Biochemist: The target is a GNAT family N-acetyltransferase, with this sequence: MAALSFSPLRFSPQEIAEVVDLYTSNPEYCRAAGEYDPEDIRADRVEADLREESGTEGCEVLLARDARRQLVGLLCLLDRHPTDGQPWIGLLMVHGNSHRKGIGRLLANLVEERFRSEGRDGIRLAVLENNPAALAFWSSLGWQEIDRRADRQHGRPCIVMHKQLT

The starting binder is an antibody Fv: VH: EVQLVQSGAEVKKPGSSVKVSCKASGGTFKNVEFSWVRQAPGQGLEWMGAIVPDTGVANYAQKFQGRVTITADESTSTAYMELSSLRSEDTAVYYCARGPVYHNSEPYWGQGTLVTVSS VL: NFMLTQPHSVSESPGKTVTISCTRSSGRIDKRSVQWYQQRPGSAPTTVIYEGDKRPSGVPDRFSGSIDSSSNSASLTISGLKTEDEADYYCQSTQLFSWAFIFGGGTKLTVL

Predicted starting complex, target first:
């Protein structure tokens, strides 16, 4: 099993280039989300968005790397969502070169275990309705739909999923 | 449709507290949020905080953290805002506003409650 | 935290068109929802635009909203101005994962 390490995004030019490459390797996600042009991922826009997230209280932006120090994932975690007070996964994106290798499942399990070890009783995320592959992925990990609502920031139709940690 | 009726105007002394109510009719508390917004005379709108009644989660503007408490009572369909340690600069019209918890807008506003703080 | 900057006042004649701007100081305006509220003197605010360009039921189609990502600004445009449009107008937006509603300073519209 590949050992994965997490570190905070520190916004070095190399890290930003790696993150832009990670977004570029996920064109179907970018199309579904509609936040970036998958054929023109702009470094300045990616950096601005991640700086806003990293600057939000209780929000962490983490790089996941394999044993060879290759970037395999990007995570945005929120300690306390203002709607329900629960921890949330705001983003979990696996590098396209690491797809179909179990990395997404491993990252999800590591995040779940982290919050379980912190004594949290549940964890949540939202899946866009126009992204059925993501819904299937999280359902396969035992996450359950608990609500359907519009995304608070852009009004995008979303499915809220929950996993009990206790 | 949804109507928000607030409690009446109040005159308060400095150092005291005020609790303003906002009773909602014509809807449920599911998937809604109540915000409290104030407006001093001749000034703009200022967000104070919000509550999601069905989770009980409240969030406050940093300026009011420690002086404001926002609560809701689902059985009476009423939201409350209590502001303590009142000063003359707290003289304002206080509005409640209600909208879906997942939209960034408040389509329903109460009529406002004038709170006057004077000695 | 960010600021939304609006002109203090604008004026225009009945039948004409006015545009009120709202510039965001940090973070992308096109990534966050923008609302516009109308407030007549002595009255509570009402929503005239939400999510950048959408009108609630009952708001005339002469009210329109737009987003300009290059200037990081939103605009409220009112065409065919009527004297009843004379009011204060506020833009509002939010930050990711925050309840904090940030209002612009407001724009007084005078219809002469």
């Amino acid at each position: 099993m590949a050992a994965l390490s997490f570190s905070p995004l520190r916004f070095s030019p190399q890290e930003i280039a790696e993150v832009v490459d990670l977004y570029t390797s996920n064109p179907e996600y970018c199309r579904a989300a509609g936040e970036y042009d998958p054929e023109d991922i702009r470094a300045d826009r990616v950096e601005a968005d991640l700086r806003e997230e990293s600057g939000t209280e209780g929000c962490e932006v983490l790089l996941a790397r394999d044993a060879r120090r290759q970037l395999v994932g990007l995570l945005c975690l929120l300690d306390r969502h203002p709607t329900d007070g629960q921890p949330w996964i705001g983003l979990l994106m696996v590098h396209g070169n690491s797809h179909r290798k179990g990395i997404g499942r491993l990252l999800a399990n590591l995040v779940e275990e982290r919050f379980r070890s912190e004594g949290r009783d549940g964890i949540r995320l939202a899946v866009l309705e126009n992204n059925p592959a993501a819904l299937a992925f999280w359902s396969s990990l035992g996450w359950q739909e608990i609500d359907r609502r519009a995304d608070r920031q852009h009004g995008r139709p979303c499915i809220v999923m929950h996993k009990q940690l206790t | 449709e949804v109507q928000l009726v607030q409690s009446g105007a109040e005159v308060k002394k400095p150092g005291s507290s005020v609790k303003v109510s906002c009773k909602a009719s014509g809807g449920t508390f599911k998937n809604v949020e109540f915000s409290w917004v104030r407006q001093a005379p001749g000034q703009g709108l200022e967000w104070m905080g919000a509550i999601v009644p069905d989770t009980g989660v409240a969030n406050y503007a940093q300026k009011f953290q420690g002086r404001v408490t926002i609560t809701a009572d689902e059985s009476t369909s009423t939201a409350y805002m209590e502001l303590s340690s009142l000063r003359s600069e707290d003289t304002a019209v206080y509005y409640c506003a209600r909208g879906p918890v997942y939209h960034n807008s408040e389509p329903y506003w109460g009529q406002g409650t004038l709170v006057t703080v004077s000695s | 935290n960010f600021m939304l900057t609006q002109p203090h006042s604008v004026s225009e004649s009945p039948g004409k068109t006015v545009t009120i701007s709202c510039t965001r100081s940090s973070g992308r305006i096109d990534k966050r929802s923008v609302q516009w509220y109308q407030q007549r003197p002595g009255s509570a605010p009402t929503t005239v635009i939400y999510e950048g360009d959408k009108r609630p039921s009952g708001v005339p189609d002469r009210f329109s909203g737009s987003i300009d990502s290059s200037s990081n600004s939103a605009s409220l445009t009112i065409s065919g101005l009527k004297t009843e449009d004379e009011a204060d107008y506020y833009c509002q937006s939010t930050q990711l994962f925050s309840w904090a509603f940030i209002f612009g300073g407001g724009t007084k519209l005078t219809v002469l």

Where is the site?

Structural biologist: It spans a largely acidic helix carrying D49, E52 and E53, a loop from R80 to G85, and the stretch from R149 to G155. Target residues have no prefix, while H: and L: mark the antibody's heavy and light chains, each numbered sequentially. All structures and binding changes here are computed, not measured.

Biochemist: What does H:Y102D/L:F97R do?

Structural biologist: It is predicted to be very helpful, and becomes the template, the best design so far. In CDR-L3, L:F97 lay against L78 and H81, whereas arginine lies along T56, C59 and L78 and forms a salt bridge with E53. That suggests a long, positively tipped side chain suits this spot. In CDR-H3, H:D102 keeps the tyrosine's contact with A150 but loses its hydrogen bond to R149. Neither mutation can take sole credit.

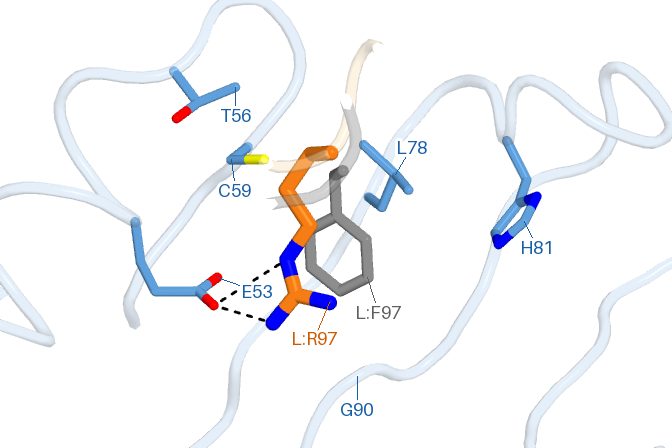
L:F97R near E53, T56, C59, L78 and H81, with the old side chain gray, the new one orange and target residues blue. The close-ups each come from a single predicted structure, whose polar contacts are dashed; only those that persist from model to model count as bonds in the text.

Biochemist: And H:H103W/L:R32L?

Structural biologist: The pair is predicted to be harmful, so the template stays. H:H103 and L:R32, in CDR-L1, both hydrogen-bonded with R152. Tryptophan merely rests against R152, and leucine against Q153. Nonpolar contact may be a poor substitute on this polar loop.

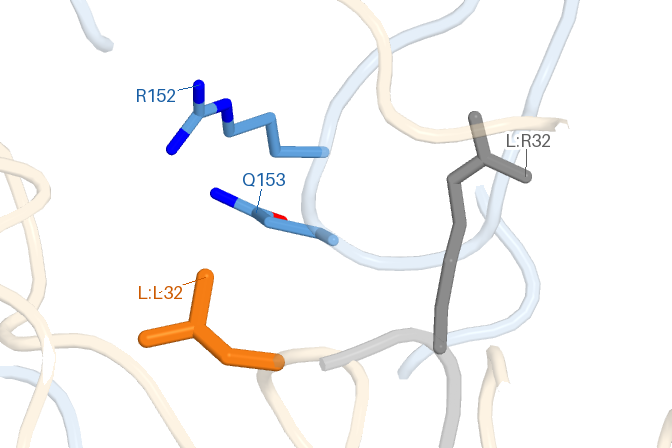
L:R32L beside R152 and Q153, with the old binder laid onto the new pose.

Biochemist: How about H:E33D/H:D102A?

Structural biologist: This mutant is also predicted to be harmful. In CDR-H1, the shorter H:D33 preserves the salt bridge to R152, but H:A102 loses touch with A150. H:H103 and H:N104 also lose their hydrogen bonds with R152, perhaps because CDR-H3 sits less snugly.

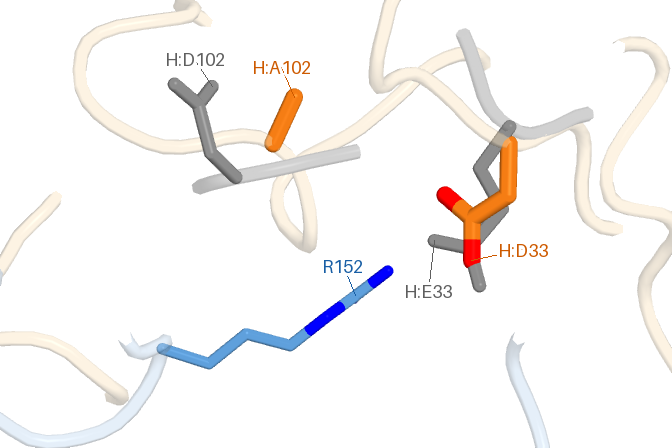
H:E33D/H:D102A near R152, with the old binder laid onto the new pose.

Biochemist: What happens with H:N59D/H:D102G?

Structural biologist: A very harmful effect is predicted. In CDR-H2, H:N59 hydrogen-bonded to R80 and the P82 backbone, while H:D102 touched A150. The mutant cannot be placed reliably, so its contacts are unknown. Aspartate's inability to donate a hydrogen bond, or glycine's flexibility, could be responsible.

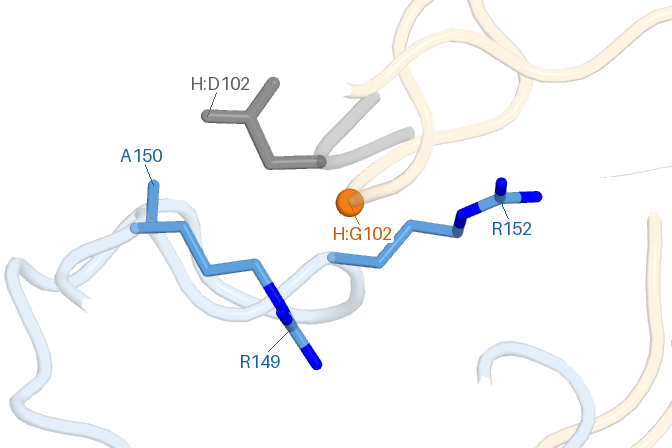
H:D102G near R149, A150 and R152, with the mutant laid onto the template's pose.

Biochemist: What about H:H103S/L:S33N?

Structural biologist: That is predicted to be helpful, and becomes the template. H:S103 keeps the backbone hydrogen bond to R152, and neither L:S33 nor L:N33 makes steady contact. Elsewhere, H:V101 gains contact with T83 and L:R32 loses its bond to R152. These shifts don't clearly explain the gain.

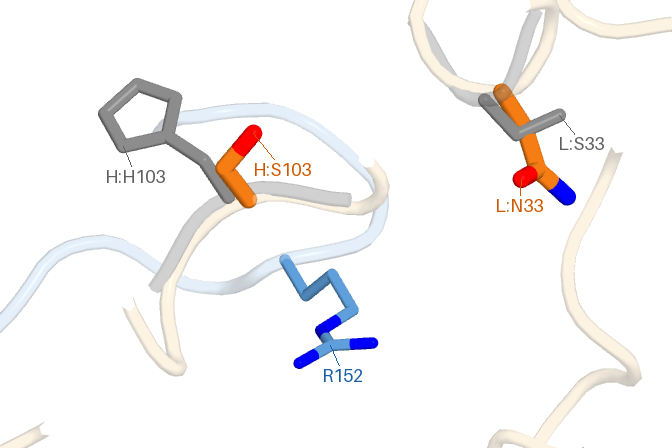
H:H103S/L:S33N shown with R152.

Biochemist: And H:T28S/L:R32N?

Structural biologist: It is predicted to be very harmful. Neither H:T28 nor its replacement, in CDR-H1, steadily touches the target. L:R32 lay against H154 and G155, whereas asparagine hydrogen-bonds to E52 instead. Losing the arginine's reach along that loop is a plausible cause, though it is not isolated.

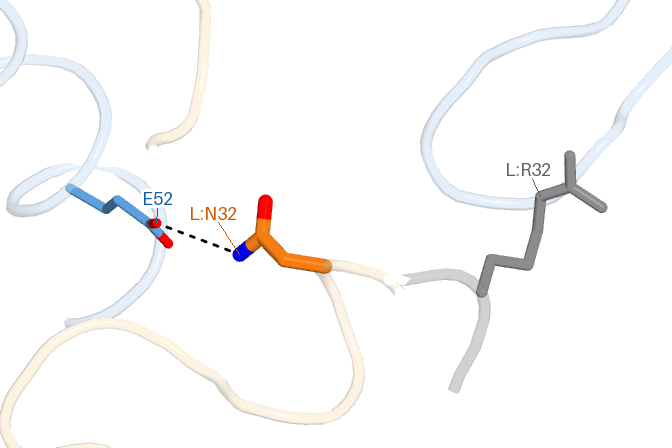
L:R32N near E52, with the old binder laid onto the new pose.

Biochemist: How does L:R32N/L:W99G fare?

Structural biologist: The prediction is that it is harmful. L:N32 gives up H154 and G155 and only grazes Q153. In CDR-L3, L:W99 covered H81, P82, T83 and R152, while glycine just brushes P82 and R152. H:D102 gains bonds to T83, R149 and R152, apparently without making up the difference.

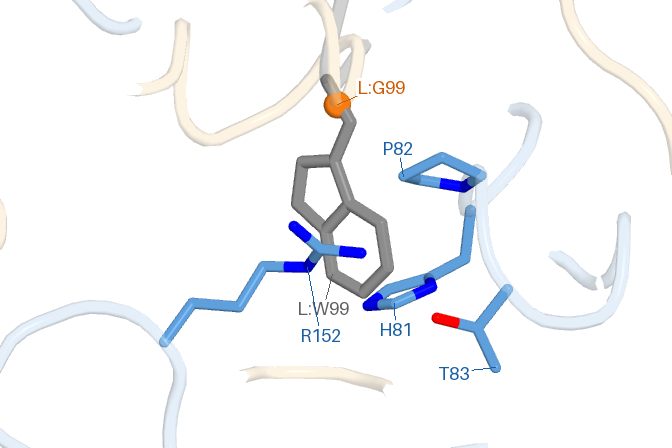
L:W99G beside H81, P82, T83 and R152.

Biochemist: What does L:K31R/L:Q95K do?

Structural biologist: It is predicted to be harmless but no improvement, so the template stays. Neither L:K31 nor L:R31 has a steady partner here, and L:K95 loses only glutamine's faint contact with T56. There was probably little to disturb.

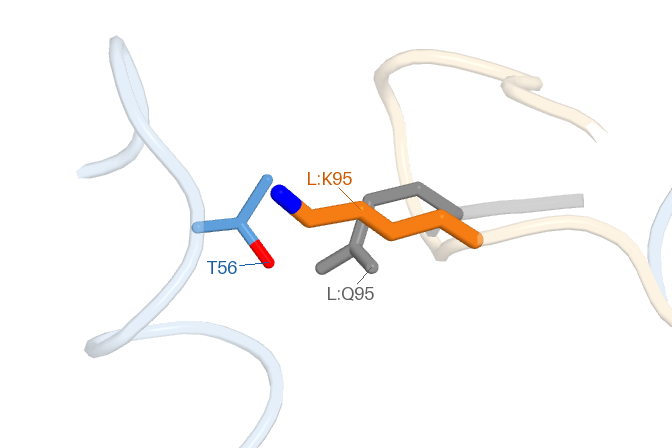
L:Q95K near T56.

Biochemist: And L:D30G/L:W99G?

Structural biologist: This combination is predicted to be helpful, and is carried forward as the template. L:D30 skimmed Q153, and glycine skims H154 as well. The tryptophan's broad contact goes again, as does the salt bridge from H:E33 to R152, but H:D102 gains a salt bridge with R149 and H:N104 a hydrogen bond to R152. Since L:W99G also appeared in a harmful mutant, its partner mutation matters. Trimming these side chains may let the loops settle differently.

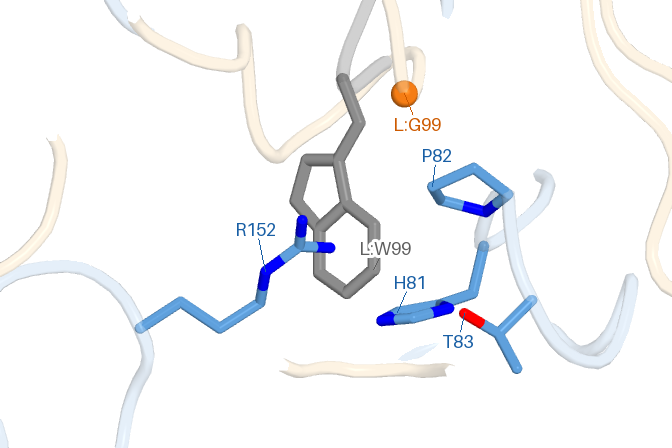
L:W99G shown with H81, P82, T83 and R152.

Biochemist: What about H:D102N/H:S103D?

Structural biologist: It is predicted to be neutral, and isn't kept. H:N102 loses the salt bridge but still touches R149 and hydrogen-bonds to T83. H:D103 loses serine's backbone bond and hardly reaches R152. Either the charge on H:D102 is dispensable, or the neighbouring aspartate may compensate.

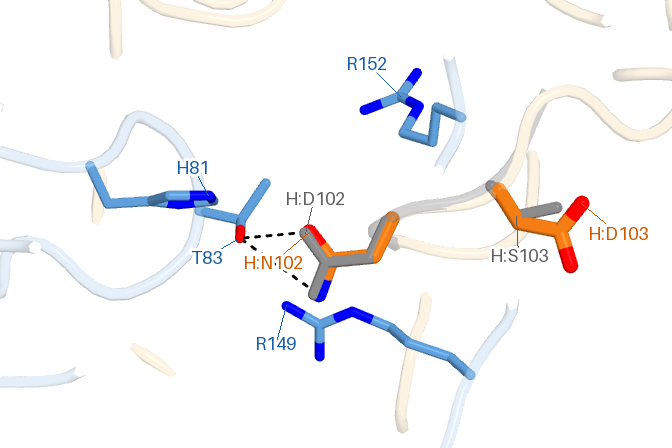
H:D102N/H:S103D near H81, T83, R149 and R152.

Biochemist: How about L:G30D/L:R97F?

Structural biologist: Restoring these starting residues is predicted to be very harmful. L:D30, like glycine, only brushes Q153 and H154, though nearby L:R28 loses contacts with E35 and Q153. L:F97 touches E53, T56 and C59, but loses L78 and cannot form the salt bridge. That fits a preference for positive charge beside E53, although L:G30D may share the blame.

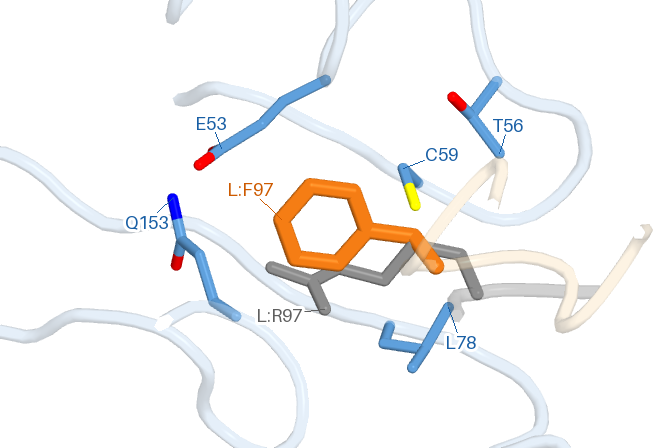
L:R97F among E53, T56, C59 and L78.

Biochemist: And H:D102Y/L:R32N?

Structural biologist: Together they are predicted to be harmful. Tyrosine stays against T83 and R149, but loses the hydrogen bond to T83 and trades the R149 salt bridge for a hydrogen bond. L:N32 retains arginine's contacts with Q153, H154 and G155. The contacts point toward the tyrosine, yet every mutant containing L:R32N fares poorly.

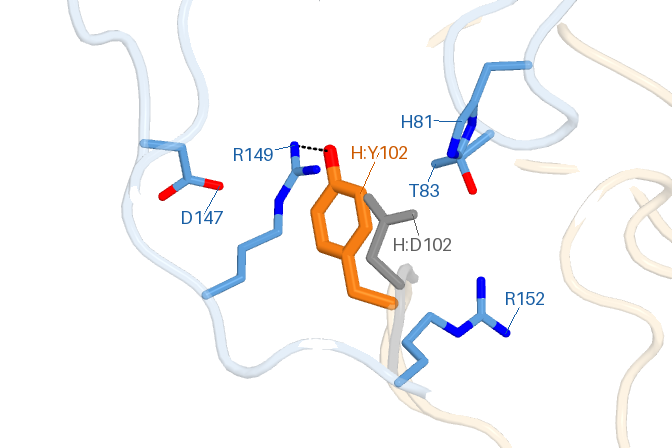
H:D102Y near H81, T83, D147, R149 and R152.

Biochemist: What happens with H:S103Y/L:G30E?

Structural biologist: A harmful result is predicted. H:Y103 keeps the backbone bond to R152. L:E30 presses on Q153 more than glycine did, while L:R28 and L:K31 lose their backbone hydrogen bonds to it. A larger side chain here may disturb how CDR-L1 lies.

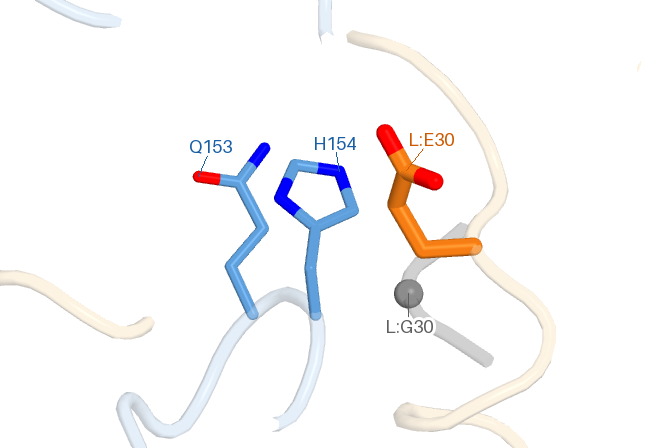
L:G30E beside Q153 and H154.

Biochemist: How does L:R28K/L:I29A fare?

Structural biologist: It is predicted to be harmful. Lysine keeps arginine's hydrogen bonds with E35 and Q153, but has a backbone hydrogen bond to D49 in place of the salt bridge, and now leans on the positive R45. L:A29, like isoleucine, makes only glancing contact. Charge alone may not replace arginine's geometry, or isoleucine may support the loop.

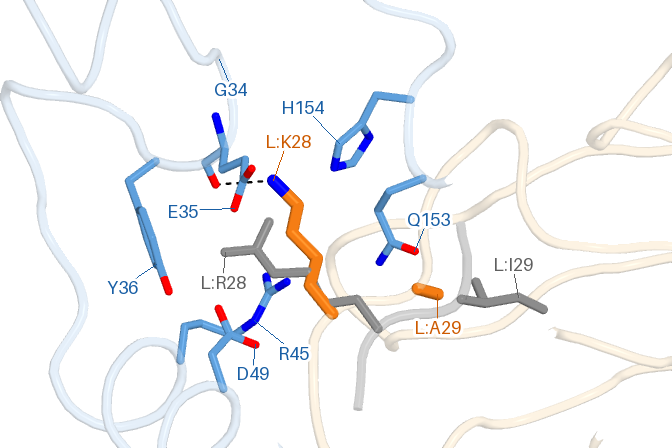
L:R28K/L:I29A near E35, R45, D49, Q153 and H154.

Biochemist: And H:T55K/L:G30N?

Structural biologist: That mutant is predicted to be very harmful. In CDR-H2, H:T55 hydrogen-bonded to the T83 backbone and touched D84, while L:G30 skimmed Q153 and H154. No trustworthy pose emerges, so crowding by either larger side chain is only a guess.

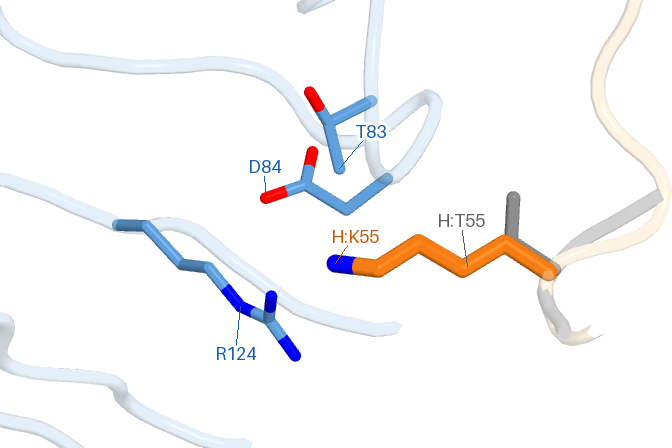
H:T55K near T83, D84 and R124, with the mutant laid onto the template's pose.

Biochemist: Which design is best overall?

Structural biologist: The template carrying H:Y102D/H:H103S/L:D30G/L:S33N/L:F97R/L:W99G. It is predicted to bind far better than the start, with a confidently modelled interface.

Its sequence is: VH: EVQLVQSGAEVKKPGSSVKVSCKASGGTFKNVEFSWVRQAPGQGLEWMGAIVPDTGVANYAQKFQGRVTITADESTSTAYMELSSLRSEDTAVYYCARGPVDSNSEPYWGQGTLVTVSS VL: NFMLTQPHSVSESPGKTVTISCTRSSGRIGKRNVQWYQQRPGSAPTTVIYEGDKRPSGVPDRFSGSIDSSSNSASLTISGLKTEDEADYYCQSTQLRSGAFIFGGGTKLTVL

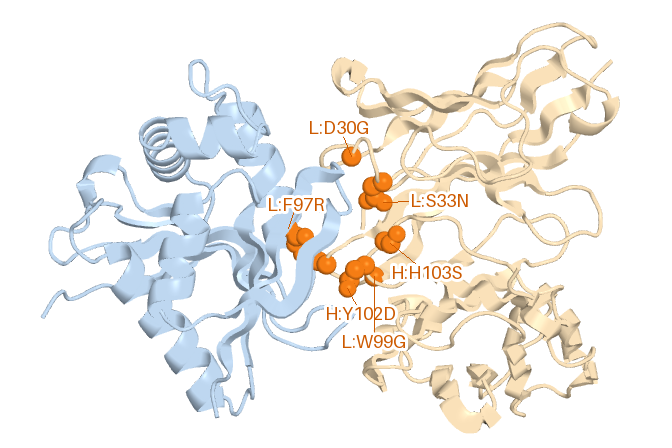
The final complex, with the target pale blue, the binder pale orange and side chains that differ from the start as orange spheres.

Biochemist: So what does this target want from a binder?

Structural biologist: The predictions favor arginines facing the acidic helix: L:R97 at E53, L:R28 at D49 and the unvaried L:R24 at E52. Along R80 to D84, they favor keeping the compact hydrogen-bonding H:T55 and H:N59, with valines supplying nonpolar contact. Between T83 and R149, a short polar residue such as H:D102 appears to suit.

Along R152 to G155, much of the hydrogen bonding involves backbone, and the predictions favor small H:S103 and L:G30 alongside H:N104 and L:R32. They disfavor replacing L:R32, enlarging L:G30, or putting aromatics in place of H:D102, H:S103 or L:R97. Because the mutations come in pairs, each single-position preference remains an inference.